The target is a cyclase/dehydrase from Actinomycetes.

Target sequence: MADRTESSIDIAAAPGSVLDVIADFEAYPQWAAEMKRATILSEDGDGWADEVEFQLDAGVIKDTYTLRYDWDVDEDGTGVVSWHLVQASMLKALDGSYALVAAGGGTRVTYKLLVDVKVPMLGMLKRKAEKAIVDTALKELKKRVEG

Starting nanobody, numbered sequentially along the chain: QVQLVESGGGSVQAGGSLRLSCAASGNTSRIRFMGWFRQAPGKEREGVAALDRDDGDTYYADSVKGRFTVSLDNAKNTVYLQMNSLKPEDTALYYCAAIFIYSSGGPSGEILKIYWGQGTQVTVSA

A model of the two together, with the target as the first chain:
Amino acid sequence: MADRTESSIDIAAAPGSVLDVIADFEAYPQWAAEMKRATILSEDGDGWADEVEFQLDAGVIKDTYTLRYDWDVDEDGTGVVSWHLVQASMLKALDGSYALVAAGGGTRVTYKLLVDVKVPMLGMLKRKAEKAIVDTALKELKKRVEG
Amino acid sequence: QVQLVESGGGSVQAGGSLRLSCAASGNTSRIRFMGWFRQAPGKEREGVAALDRDDGDTYYADSVKGRFTVSLDNAKNTVYLQMNSLKPEDTALYYCAAIFIYSSGGPSGEILKIYWGQGTQVTVSA
Repeated sequence: MADRTESSIDIAAAPGSVLDVIADFEAYPQWAAEMKRATILSEDGDGWADEVEFQLDAGVIKDTYTLRYDWDVDEDGTGVVSWHLVQASMLKALDGSYALVAAGGGTRVTYKLLVDVKVPMLGMLKRKAEKAIVDTALKELKKRVEG
Repeated sequence: QVQLVESGGGSVQAGGSLRLSCAASGNTSRIRFMGWFRQAPGKEREGVAALDRDDGDTYYADSVKGRFTVSLDNAKNTVYLQMNSLKPEDTALYYCAAIFIYSSGGPSGEILKIYWGQGTQVTVSA
């Protein structure tokens, strides 16, 4: 597959418990570094979040953005949660997903991130950012779930 | 919260040289890349050169490779662009850029945050 960045982590909890943390957007400021606020703007017909607005405040980095979610998950919490960036100024696209699989009494979570940029120079720079983003997200998710 | 001040622009004849400077101030410790973009009238802004502050890697647009050199004085938070063998097509407004990487436990929006200077004009006469 083309320019997708991915990594995996094992979390010592059932898939449903991991999914619950992923879906509890309003709690993100409690554990996701520099996340100021996450607000569910709309829900799908089954009550899952459809669009979620995030506010990031890392001092010099402040951003407000909206992600649209798709929940392809089973009752046991396994499956795929995916999202895409609704609007962007410097990107053509940003697509992310968590795949949750039961593994060894816990959950293996695979994070896949694909970013397409409008300016070719940024494409060379983004590769250094993508791995750090994926690894940080998985590490903080694991810490929150197992905590 | 980051201020960027460019200098060194001007007019030169084709084949000449110029050196651009950009001093960064404010919250500069988390800047990951510093570099230069340019915009000619009626065209989109394009990347010219960038330098990774963590490992010293440099990146260049194909059109400037071998002619331009980006460098950094970390003590002064100042990035430079040495422009040699200038061509009329290098004429543009040159912007300094300070580029931050975002990472968090939550999902990302813009994965790079860019702060821009005001720009310094470079004009190359045939």

All structures and binding effects described here were computed, not measured.

The first mutant carried G105P in CDR3, where the glycine backbone had hydrogen-bonded to target E140. Taken on its own, G105P appeared to disfavor predicted binding. Proline packed against target Y28, W31 and A32, but the bond vanished and the pose shifted, perhaps because proline stiffens the loop and lacks a backbone NH.

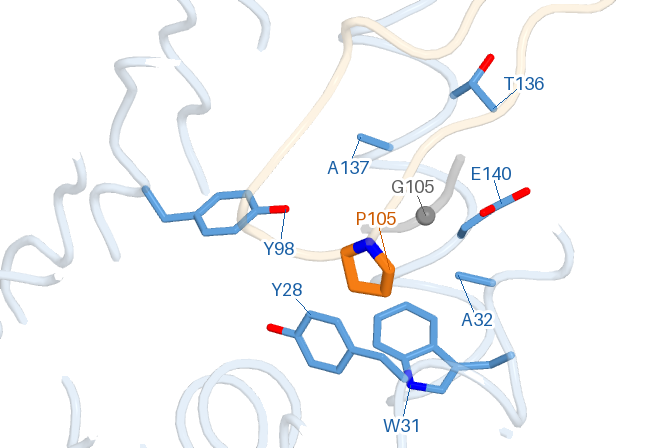
G105P near target Y28, W31 and E140, with the old side chain gray, the new one orange and target residues blue. These views use one predicted model apiece and draw its polar contacts as dashes; some don't hold up in repeat predictions, and the text doesn't count them.

S103A and S104F replaced CDR3 serines that had touched target T136 and hydrogen-bonded to the target's A33 backbone, respectively. In this binder, the pair reduced predicted binding. Alanine kept its contact, while phenylalanine traded the bond for packing on target A32, M35 and L56. The pose shifted, possibly to accommodate the ring.

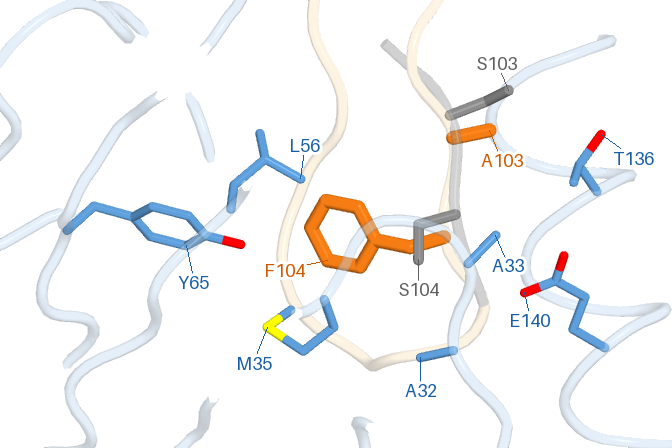
S103A and S104F beside target A33, M35 and T136.

S104F was then tried alone, again removing the hydroxyl that bonded to target A33. Versus the starting design, this variant was predicted to be the weaker binder. The ring met target E34 and L56, and binder P107 lost its backbone bond to target Y65. The substitution apparently sufficed to unsettle this loop.

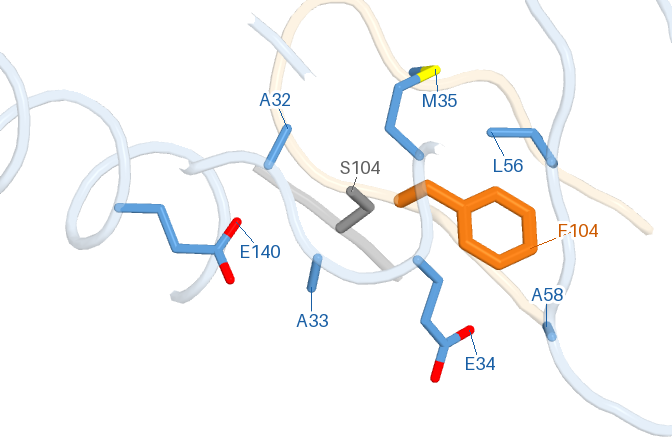
S104F near target A33, E34 and L56.

L112I altered a CDR3 leucine resting on target L122. It seemed to diminish modelled affinity. Isoleucine touched target K126 instead, and binder E110 lost a hydrogen bond to target S89. Branching nearer the backbone may have fitted this loop arrangement poorly.

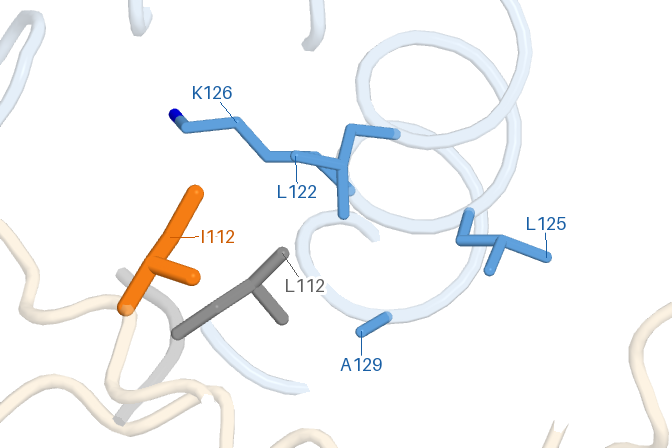
L112I near target L122 and K126.

I101L and K113Q changed CDR3 residues lying against target A129 and I61, respectively. Together, they appeared to favor predicted binding, and this mutant became the current lead. Leucine reached target I133 as well as A129, while glutamine stayed on I61. Better helix packing or removal of a charge beside a hydrophobic residue could explain the gain.

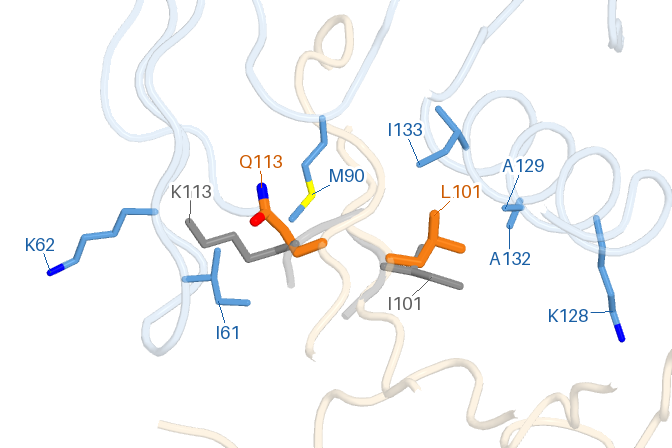
I101L and K113Q with target I61, A129 and I133.

G109Y and L112I came next in CDR3, where the glycine had grazed target D63 and Y65 and the leucine now rested on target M121. The pair reduced predicted binding. Tyrosine packed on target L56, Y65 and L91 and hydrogen-bonded to D63, while isoleucine moved to target I133. Binder F100 and Y102 each lost a contact, suggesting that the new packing displaced existing packing.

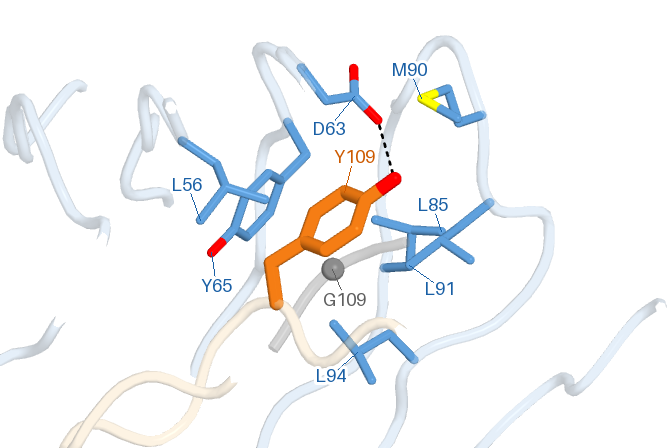
G109Y among target L56, D63, Y65 and L91.

S104F, S108G and E110A were combined in CDR3. S104 had bonded to target A33, S108 had only brushed target Y65 and its neighbors, and E110 had hydrogen-bonded to target D63, S89 and M90. Versus the current lead, this variant was predicted to be the stronger binder, and all three mutations were kept. F104 settled on target Y28, A32 and M35, G108 made a backbone bond to target Y65, and A110 touched target I133. The smaller residues may have let the loop accommodate the ring, although no mutation could be credited individually.

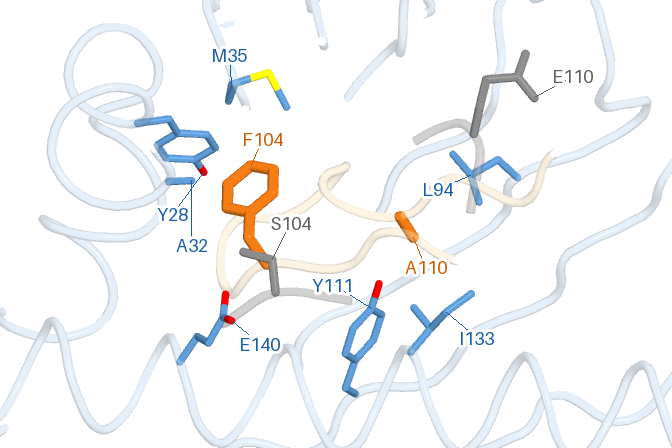
E110A and S104F near target Y28, M35 and I133, with the old binder laid onto the new pose.

F100L and L101R altered CDR3 residues that had packed on target V60 and I61, and on target A129, respectively. They seemed to diminish modelled affinity sharply. Neither replacement held a steady contact. Leucine may have lacked the ring's reach, and charged arginine probably suited the nonpolar patch badly.

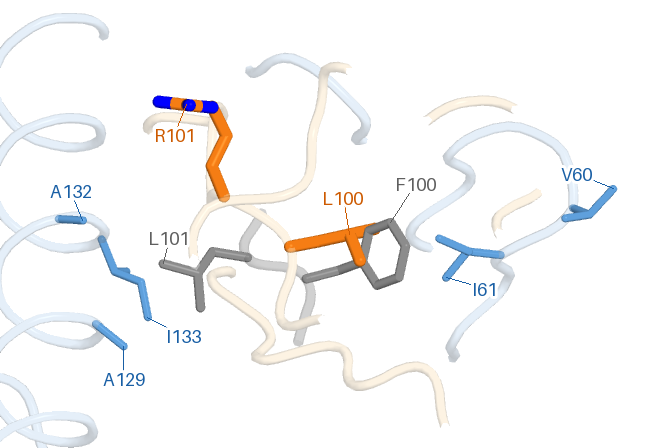
F100L and L101R near target V60, I61 and A129.

L112I was tried again, with the leucine now lying on target V115 and M121. Taken on its own, it appeared to favor predicted binding and joined the current lead. Isoleucine kept both contacts and added target V117. The same mutation had lost in the starting design, so its value probably depended on where the remodelled loop placed it.

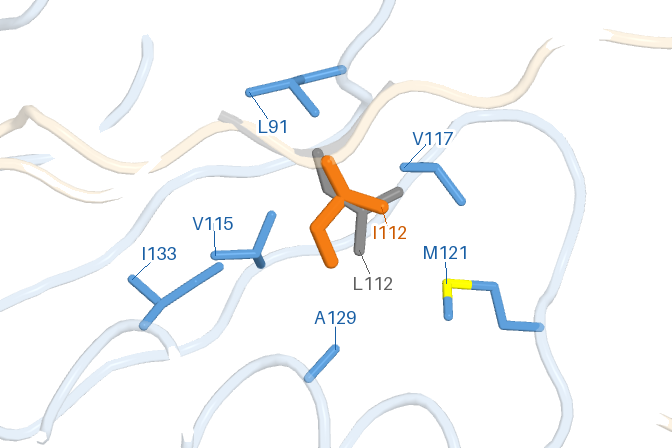
L112I against target V115, V117 and M121.

R32V in CDR1 removed a positive charge near target K128, while L101G and Y102P replaced CDR3 residues touching target A129, and L56 and I61, respectively. In this binder, the trio greatly reduced predicted binding. Valine and glycine made no lasting contact, and proline moved to target A129, A132 and I133. Lost hydrophobic packing likely outweighed any relief from repulsion.

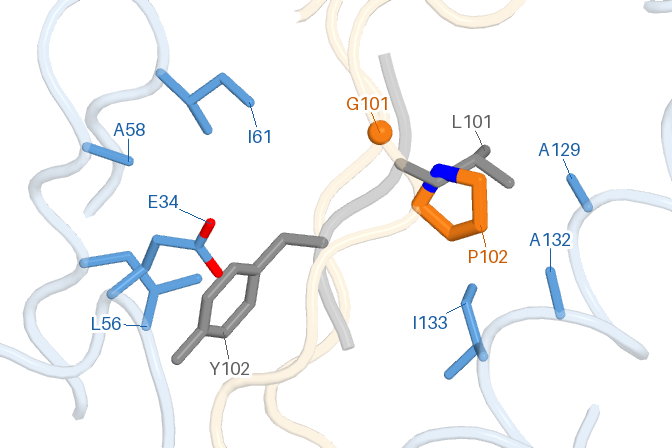
L101G and Y102P near target L56, I61 and A129.

D55E changed a CDR2 salt-bridge partner of target K128. It came with Y102I and I112F, whose original side chains had touched target L56 and I61, and target V115, V117 and M121, respectively. Versus the current lead, this variant was predicted to be much weaker. The salt bridge survived, but I102 lost target L56 and F112 exchanged target V115 for A129, suggesting a poorer fit in CDR3.

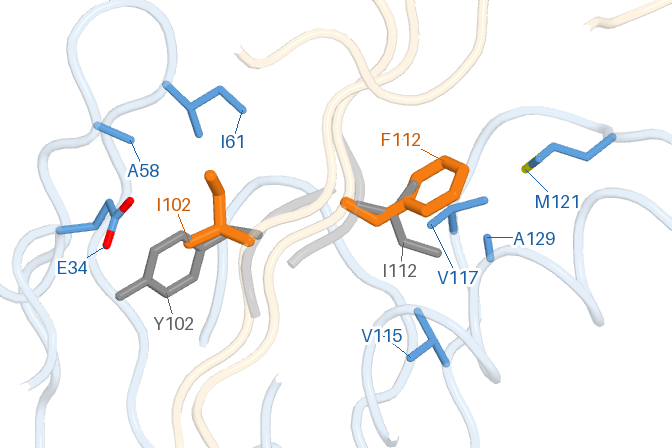
Y102I and I112F near target I61, V115 and V117.

R32Y again replaced the arginine near target K128. Alongside it, G105W and G106M replaced a glycine backbone-bonded to target Y98 and another grazing target Y28, W31 and Y98. The combination seemed to diminish modelled affinity severely. Y32 touched target A132, W105 spread across target W31, A137 and L141, and M106 met target Y28. However, the Y98 bond disappeared and the pose shifted, suggesting that this turn had little room for bulk.

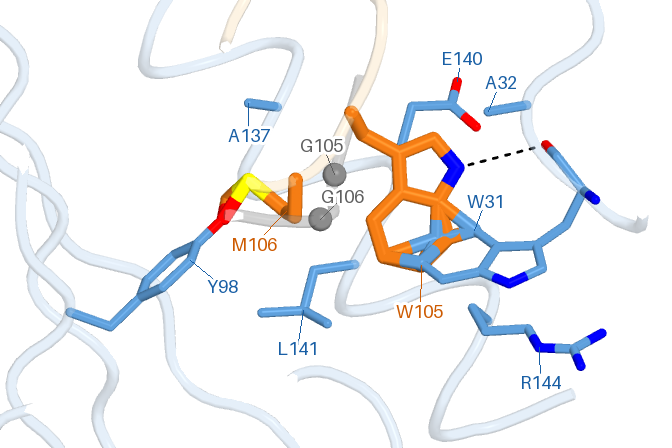
G105W and G106M near target W31, Y98 and L141.

S103R and G108S changed a serine hydrogen-bonded to the backbone of target I133 and A137, and the glycine bonded to target Y65. Together, they appeared to disfavor predicted binding strongly. Arginine kept only its contact with target T136, and serine made just glancing contacts. All those hydrogen bonds were lost, perhaps because they required compact residues.

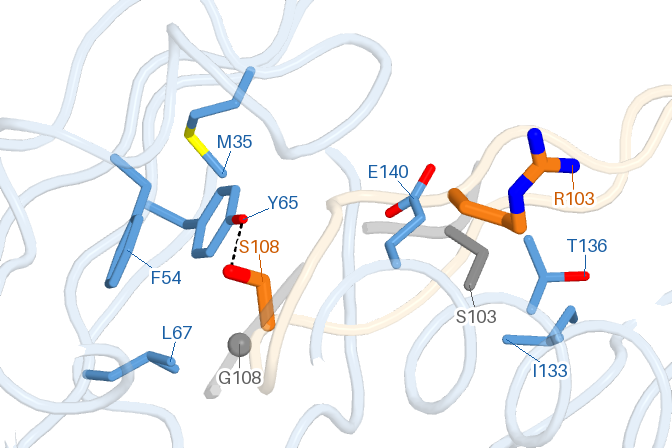
S103R and G108S near target Y65, I133 and T136.

Y59A in CDR2 and Y115V in CDR3 removed two tyrosines. The first had covered target M124, L125 and K128 and hydrogen-bonded to K128; the second had packed on target V60 and bonded to its backbone. The pair substantially reduced predicted binding. Alanine retained only target M124, and valine scarcely reached target I61. Each tyrosine had supplied both packing and a hydrogen bond, probably explaining the cost.

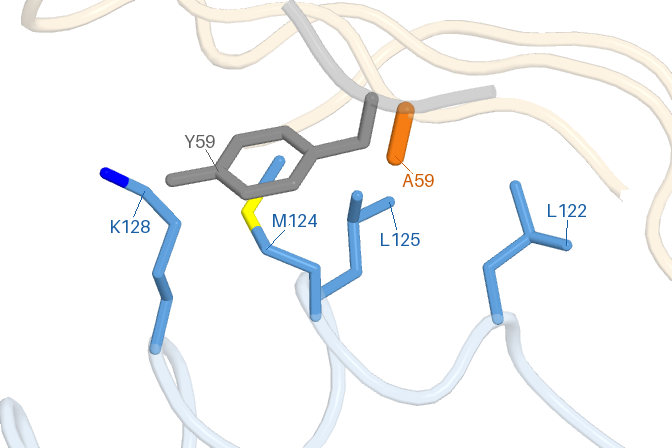
Y59A beside target M124, L125 and K128.

Y102L exchanged the CDR3 ring lying on target L56 and I61. Versus the current lead, this variant was predicted to be the weaker binder. Leucine kept both contacts and added target E34 and A58, though binder R30 lost its bond to the A58 backbone and binder F104 left target W31. The ring may have helped position its neighbors.

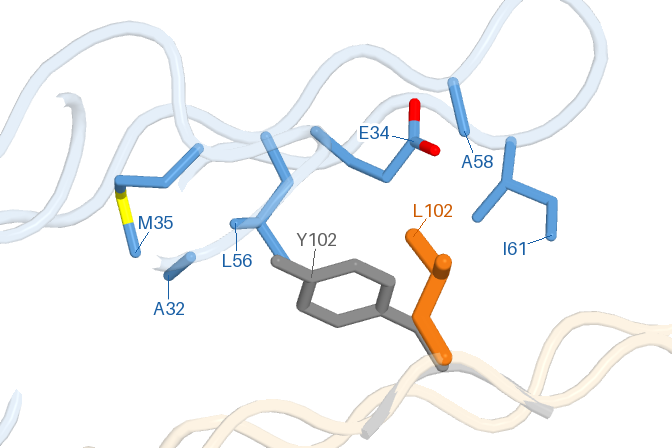
Y102L among target E34, L56, A58 and I61.

Y59G, F100G and I111T replaced the tyrosine bonded to target K128, the phenylalanine on target V60 and I61, and a CDR3 isoleucine nestled among target L56, I61, Y65 and L91. They seemed to diminish modelled affinity markedly. Both glycines largely lost touch with the target, and threonine kept only target I61. Stripping hydrophobic surface from several sites was the likely cause.

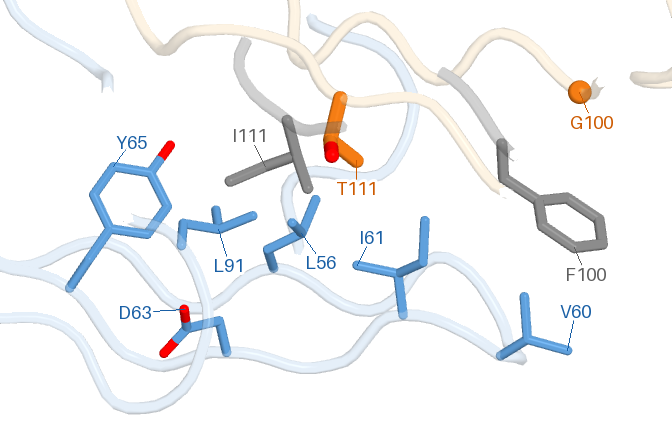
F100G and I111T near target V60, I61 and Y65.

Y59L, F104Y and I114L changed the same CDR2 tyrosine, the ring on target Y28, W31 and A32, and a CDR3 isoleucine skimming target V117 and M121. Together, they appeared to disfavor predicted binding heavily. L59 held target M124 and L125 but lost K128, Y104 moved to target M35 and L56, and L114 touched target V119. The missing hydrogen bond and displaced ring may both have contributed.

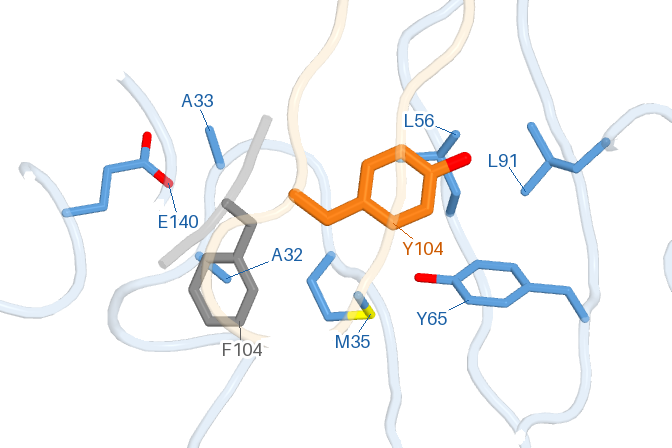
F104Y near target A32, M35 and L56.

The best design carried I101L, S104F, S108G, E110A, L112I and K113Q. It was predicted to bind far better than the starting nanobody, with a confidently modelled interface.

Final sequence: QVQLVESGGGSVQAGGSLRLSCAASGNTSRIRFMGWFRQAPGKEREGVAALDRDDGDTYYADSVKGRFTVSLDNAKNTVYLQMNSLKPEDTALYYCAAIFLYSFGGPGGAIIQIYWGQGTQVTVSA

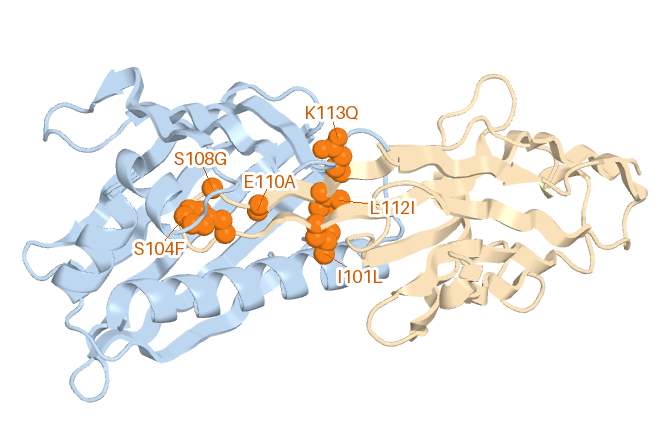
The final complex, with the target pale blue, the binder pale orange and the mutated side chains as orange spheres.

For this target, the predictions favored a largely hydrophobic CDR3. Binder F100, Y102 and I111 covered the target's L56, V60 and I61 patch, L101 met the helix at A129, and P107 lay among target Y28, Y69, W83 and Y98. Phenylalanine at binder position 104 and isoleucine at 112 featured in improvements only with G108 and A110 present. Small residues at 103, 105 and 108 preserved hydrogen bonds involving the backbone. Elsewhere, binder D52, D55, D57 and Y59 engaged target K128, and Y115 held target V60.

The predictions argued against bulk or rigidity in the glycine-rich turn, charge at binder position 101, and shrinking the aromatic anchors, although much of this evidence came from combined mutations. Extra contacts often failed to pay when existing ones were displaced.